Q: What surface does this nanobody cover on its target, a PIN domain-containing protein?
The target sequence: MKVELRLPAEAPANEPARPVVVDTNVALDLLIFSDPRTAPLRTLLAQGRLAWIATQVMRDELERVLAYPHIVERMNYYRVSAEQVLAAFDAQARLVEIAPKVAYVCKDADDQKFIDLAAAHRAILLSKDKAVICMRKRLVNLGADVATEVVWAPANEAAASVLA
The starting nanobody: EVQLVESGGGQVETGGSLRLSCQASGSISSIILMAWFRQRPGKEREFVATIESSDDSTTYGSSVKGRFTISRDNAKSTVYLQMNSLKPEDTAVYYCYADWRGGLSWGQGTQVTVSS

A model of the two together, with the target as the first chain:
């Protein structure tokens, strides 16, 4: 399932950074796999237009996932160590407090923490998990925008920007 | 494991031009994106321009778009920032930045001063 969040290539001046919550699979695409679909996210983070937020529990999950045999194999292919991936995470993400649980329960319990954080910060939530994507409309009511990827909006579509 | 060294800073009159260079060394094949940032006096560091290693696509900060151009020379492992139509507001320390697999790297900065 593909759900695109469109953002303009050029930001309005003085626009504050919008928080983004990134689930573990998208973090791997960004930090290890360099998946082409993460290229706009990478640029937005570098520009300071998006601010990556996470909790310690999410970092702990990333650390555990980096030990999975198939992830280790992919890291060896890309010549990157788990320590380097965690350092890149620490350099880019800001650790924040664990968010209160929202009333909407995700079928995948392991993803509830990402939903809770996105709602608490009225953030963009990036996830490829169908259980998370299925909650998209409910999370809009809490101010969170759920998507599978960020893409550049066409030049004439810039006025239709997503407001928090 | 990626080291960055900037050069090309200096003093120039309003309306003039400068070209900054940033040479990368170390694990250069792991570089995903390079960028320029600047820190103006009394301000926080701000984004200037990016270039993606995969396809050389570029983005620019709104205050420099149309005046500044980022480019690469892969044979020299060097990224450039061509700065045209310079204004006193462009006076800053300019930093090279690399996002590479396993980390982020910053250069030590080069001063650009634009006089009236």

A: A mostly helical patch, including the target's Arg42, Thr43, Gln47, Tyr78, Ala91 and Gln92, with loop residues such as Glu10 and Ser34. Numbering runs sequentially along each chain, not by an antibody scheme. Every structure and binding effect here is computed rather than measured.

Q: The first trial puts leucine in place of the binder's Glu52, a CDR2 residue that hydrogen-bonds to the target's Thr43. Is that predicted to improve on the starting design?

A: Yes, a large predicted improvement, and it becomes the parent sequence for what follows. Leucine gives up the hydrogen bond and rests against the target's Ala39. A nonpolar side chain probably suits that methyl group better than a carboxylate, which is costly to strip of water.

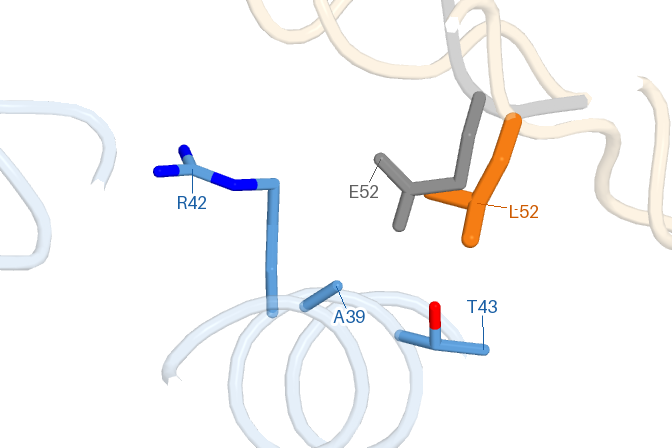
Leucine in place of Glu52 near target Ala39, Arg42 and Thr43, with the old side chain gray, the new one orange and target residues blue. Dashes in these pictures mark polar contacts in a single prediction; the description keeps to bonds found in a majority of the models.

Q: Should tyrosine in place of Leu52, which lies against the target's Ala39, be considered a predicted gain of binding?

A: No, it loses a great deal of predicted binding, so leucine stays. The variant has no reliable placement on the target. The ring may be too bulky for the space beside the helix.

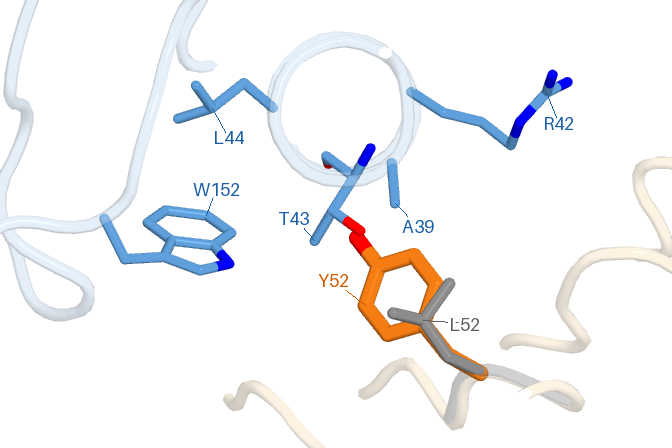
Tyrosine in place of Leu52, overlaid on the earlier design's pose, with target Ala39, Arg42, Thr43, Leu44 and Trp152.

Q: In CDR3, Leu104 packs against the target's Ala91 and Gln92. With glutamine in place of Leu104, is less affinity expected than with the parent sequence?

A: Yes, it retains less predicted affinity, and leucine is kept. Glutamine still meets the target's Gln92 but loses Ala91, which a polar amide probably covers less well than leucine's hydrocarbon branches.

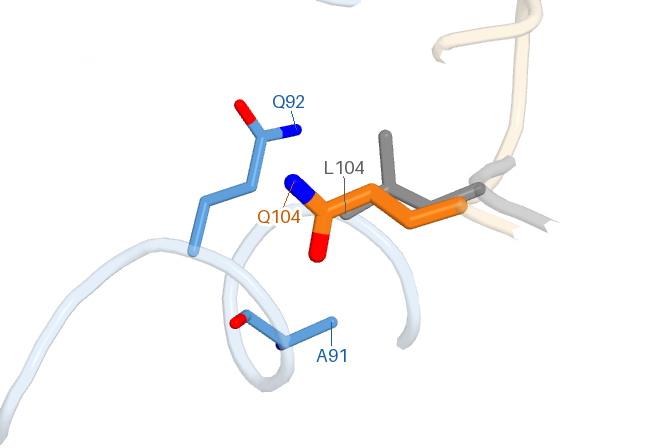
Glutamine in place of Leu104, with target Ala91 and Gln92.

Q: Tyr97, at the base of CDR3, only grazes the target's Ala46. Does phenylalanine in place of Tyr97 improve or worsen predicted binding?

A: Neither; it looks neutral in the prediction, and tyrosine stays. Phenylalanine brushes the same alanine, suggesting that the hydroxyl contributes little.

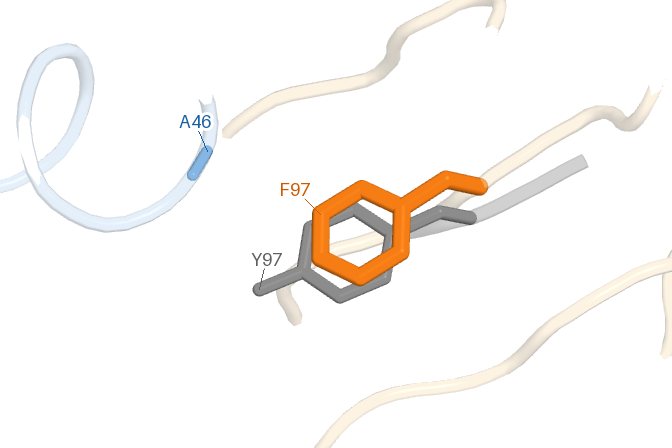
Phenylalanine in place of Tyr97, with target Ala46.

Q: Leu33 in CDR1 sits against the target's Arg42 and Thr43. Is modelled binding worse or better with proline in place of Leu33?

A: Far worse in the model, so the substitution is dropped. No dependable complex emerges. Proline has less reach, lacks a backbone NH and restricts the chain, so it may both remove packing and distort the loop.

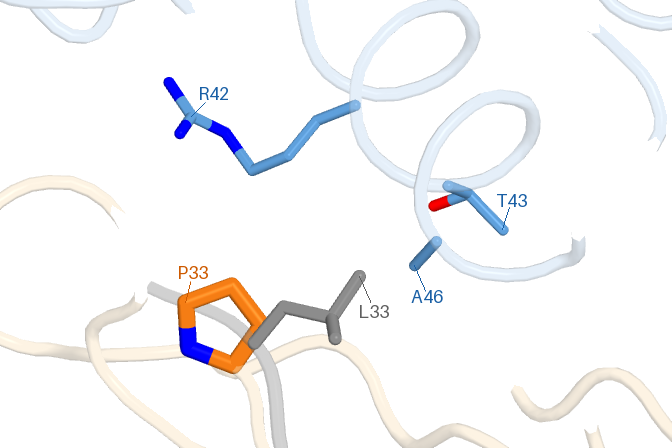
Proline in place of Leu33, overlaid on the earlier design's pose, with target Arg42, Thr43 and Ala46.

Q: Is tryptophan in place of Leu33, at that same contact with the target's Arg42 and Thr43, a predicted improvement over the parent sequence?

A: No, it is a large step backward in predicted binding, and leucine remains. The binder's position becomes uncertain. Being hydrophobic is apparently not enough, and the broad indole probably does not fit against the helix.

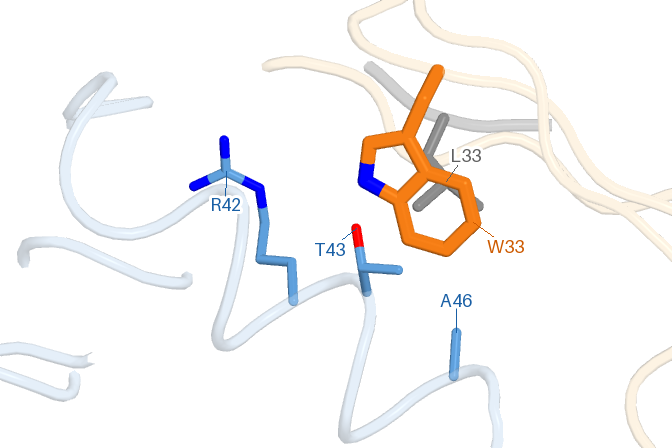
Tryptophan in place of Leu33, with target Arg42, Thr43 and Ala46.

Q: In the parent sequence, the binder's Ile32 in CDR1 touches the target's Ser34 and Arg42. Should lysine in place of Ile32 count as a predicted gain?

A: Yes, it gains predicted binding and is carried forward. Lysine keeps both contacts, and the binder's Leu33 now also reaches the target's Ala46. A positive charge near arginine is no obvious advantage, so the benefit may come from an unbranched chain letting the loop settle closer.

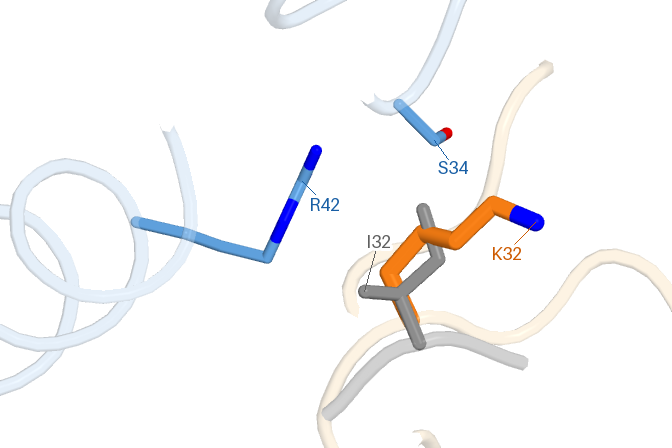
Lysine in place of the binder's Ile32, with target Ser34 and Arg42.

Q: Trp100 in CDR3 makes only glancing contact with the target's Gln84. Does phenylalanine in place of Trp100 retain less predicted affinity than the parent sequence?

A: No, it holds more predicted affinity and joins the parent sequence. Phenylalanine has no consistent contact with the target, so the contacts do not explain the gain.

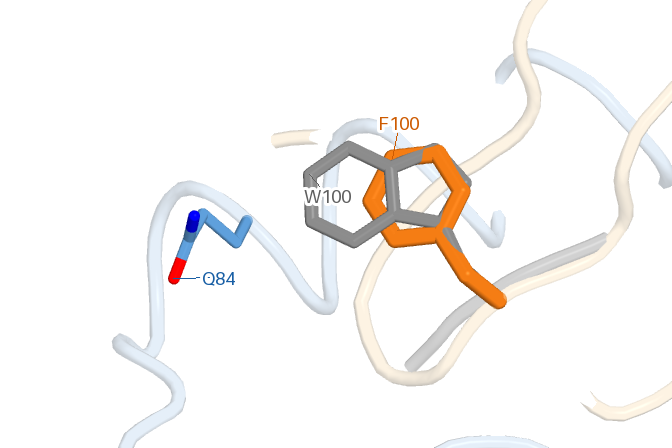
Phenylalanine in place of Trp100, with target Gln84.

Q: Can you tell me whether phenylalanine in place of Lys32, which lies along the target's Ser34 and Arg42, improves or worsens modelled binding?

A: It improves modelled binding and is adopted. The ring meets the same target residues. It plausibly offers Arg42 a flat face to lie against, while removing a like charge from its neighborhood.

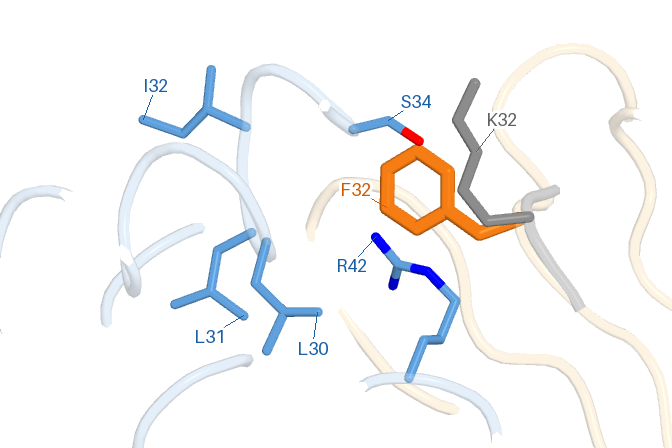
Phenylalanine in place of Lys32, with target Leu30, Leu31, Ile32, Ser34 and Arg42.

Q: Arg101 in CDR3 hydrogen-bonds to the backbone of the target's Ile32 and packs against its Tyr78 and Val80. Is predicted binding worse or better with phenylalanine in place of Arg101?

A: Much worse in the prediction, so arginine stays. The model finds no convincing way to dock the variant. A phenyl ring can pack but cannot donate that hydrogen bond, which may anchor the loop.

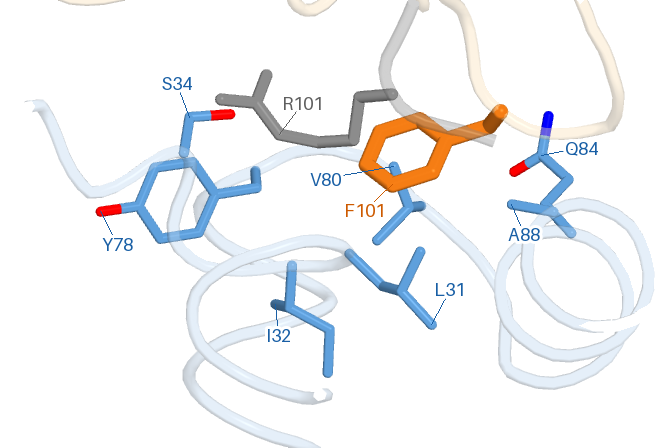
Phenylalanine in place of Arg101, with target Leu31, Ile32, Ser34, Tyr78, Val80, Gln84 and Ala88.

Q: Leu33 now contacts the target's Arg42, Thr43 and Ala46. Is lysine in place of Leu33 expected to improve on the parent sequence?

A: No, predicted binding falls sharply, and leucine is retained. The variant has no trustworthy bound arrangement. Lysine would probably bury a positive charge beside the target's Arg42 while losing leucine's compact shape.

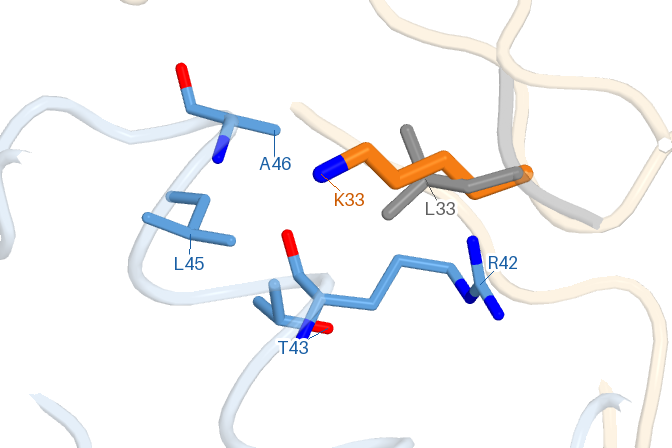
Lysine in place of Leu33, overlaid on the earlier design's pose, with target Arg42, Thr43, Leu45 and Ala46.

Q: Should histidine in place of Leu33, facing those same target residues, be considered a predicted gain of binding?

A: No, it loses predicted binding heavily and is set aside. Again the docking is uncertain. Together with proline, tryptophan and lysine, this flat, polar ring suggests that the site needs both leucine's shape and its nonpolar character.

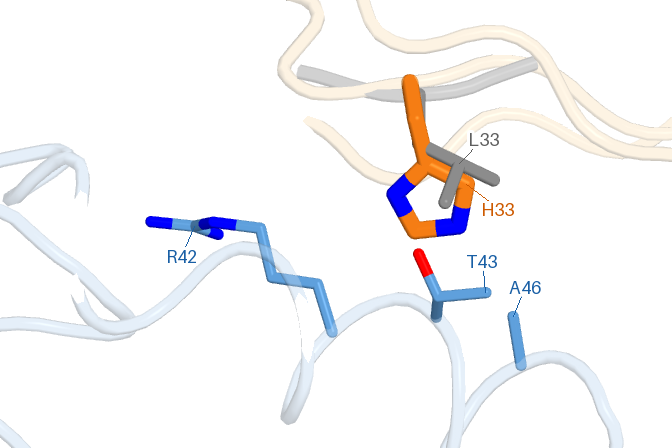
Histidine in place of Leu33, with target Arg42, Thr43 and Ala46.

Q: Phe32 rests on the target's Ser34 and Arg42. Does tyrosine in place of Phe32 retain less predicted affinity than the parent sequence?

A: Yes, it retains less in the prediction, so phenylalanine stays. Tyrosine keeps the packing and hydrogen-bonds to the target's Ser34, as the binder's Arg101 now does too. The contacts alone do not explain the loss, though the new bonds may not repay the cost of taking polar groups out of water.

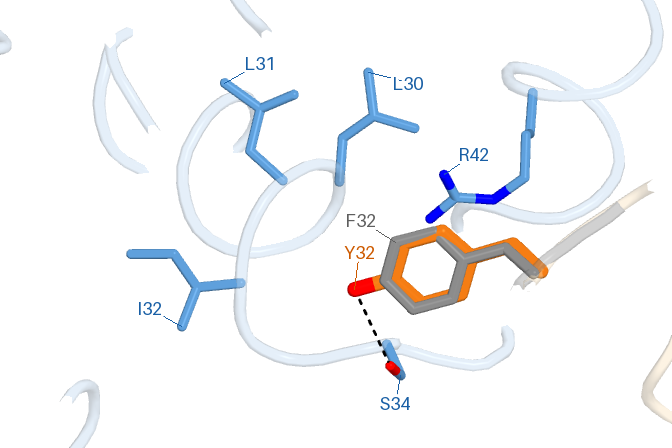
Tyrosine in place of Phe32, with target Leu30, Leu31, Ile32, Ser34 and Arg42.

Q: Tyr97 still just brushes the target's Ala46. In the current parent sequence, does phenylalanine in place of Tyr97 improve or worsen predicted binding?

A: Neither; predicted binding is about the same, and tyrosine is kept. This time phenylalanine makes no lasting target contact, which fits a position at the margin of the interface.

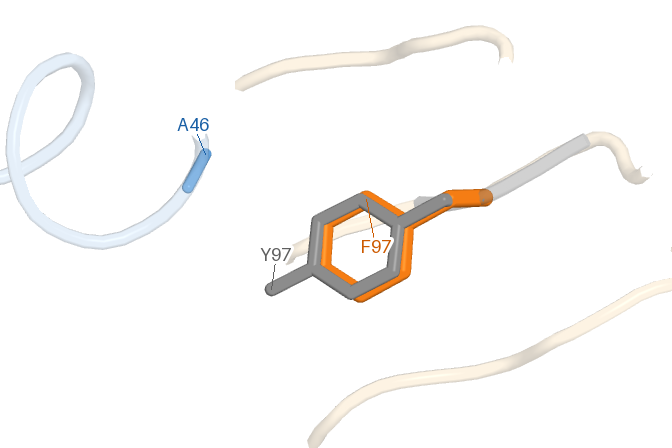
Phenylalanine in place of Tyr97, with target Ala46.

Q: Arg101 bonds to the backbone of the target's Ile32 and lies against its Tyr78 and Val80. Is modelled binding worse or better with glutamine in place of Arg101?

A: Far worse in the model, so arginine remains. No well-defined complex is predicted. Glutamine can donate hydrogen bonds but is shorter and uncharged. Taken with phenylalanine, this suggests that the site needs arginine's reach and its guanidinium group together.

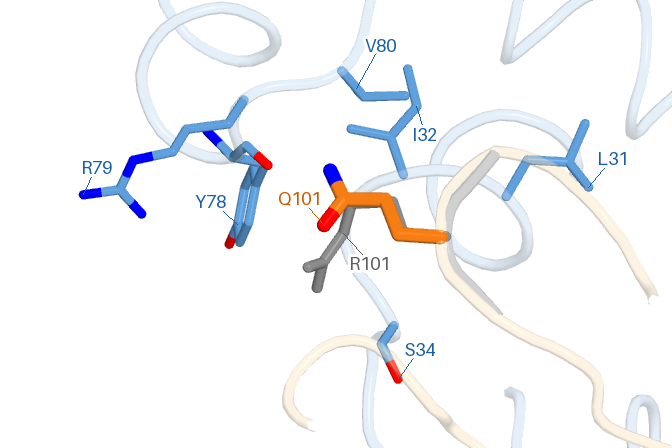
Glutamine in place of Arg101, overlaid on the earlier design's pose, with target Leu31, Ile32, Ser34, Tyr78, Arg79 and Val80.

Q: Gly103 in CDR3 lightly touches the target's Ala88. Is glutamate in place of Gly103 a predicted improvement over the parent sequence?

A: No, it is a large predicted step backward, and glycine stays. The variant cannot be placed with confidence. A charged side chain may crowd the target's helix, or the loop may need a backbone shape that glycine adopts most easily.

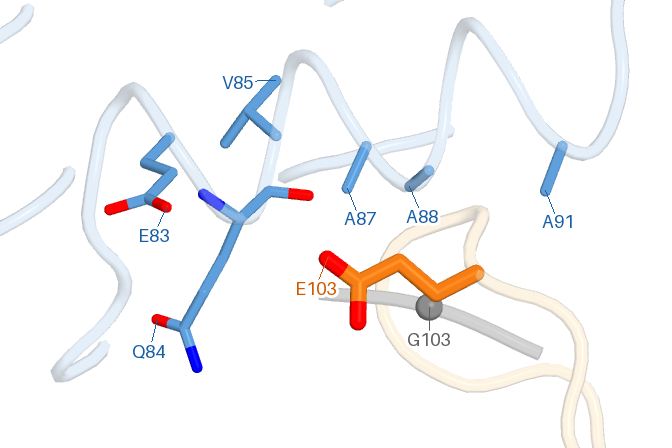
Glutamate in place of Gly103, with target Glu83, Gln84, Val85, Ala87, Ala88 and Ala91.

Q: Which design comes out best overall?

A: The one with phenylalanine in place of Ile32, leucine in place of Glu52 and phenylalanine in place of Trp100. Its predicted binding is far better than the starting design's, and its interface is modelled with confidence.
Its sequence: EVQLVESGGGQVETGGSLRLSCQASGSISSIFLMAWFRQRPGKEREFVATILSSDDSTTYGSSVKGRFTISRDNAKSTVYLQMNSLKPEDTAVYYCYADFRGGLSWGQGTQVTVSS

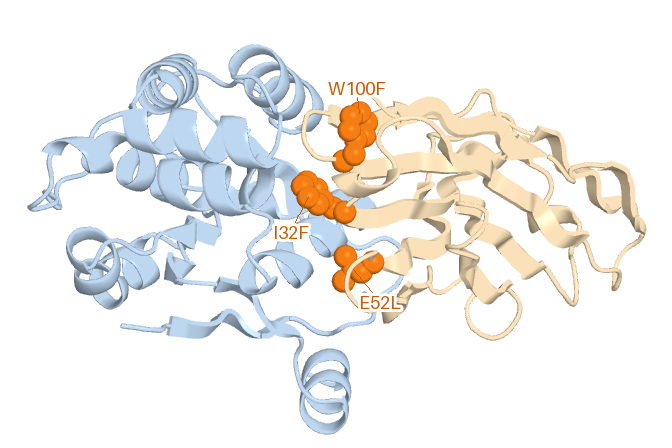
The whole final complex, with the target pale blue, the binder pale orange and side chains that differ from the start as orange spheres.

Q: What does this target want from a binder?

A: The predictions favor close nonpolar packing around the target's Arg42, with phenylalanine at binder position 32 and leucine at 33. They also favor arginine at 101, reaching the target's Ile32 backbone, Tyr78 and Val80, and leucine at 104, covering its Ala91 and Gln92. Leucine is preferred at 52, glycine at 103 and phenylalanine at 100, although none makes a firm target contact in the final model. Position 97 accepts tyrosine or phenylalanine.

The modelled interface also includes salt bridges from the binder's Asp99 to the target's Arg42 and from its Lys65 to the target's Glu10, while the binder's Phe47 packs against the target's Gln47 and its Thr59 hydrogen-bonds to it. No trial tests those binder positions.

The predictions argue against replacing the binder's Leu33 or Arg101, and against a bulky ring or glutamate at 52, glutamate at 103, a polar amide at 104 or a ring hydroxyl at 32. On this surface, they tend to favor a snug fit over an extra hydrogen bond.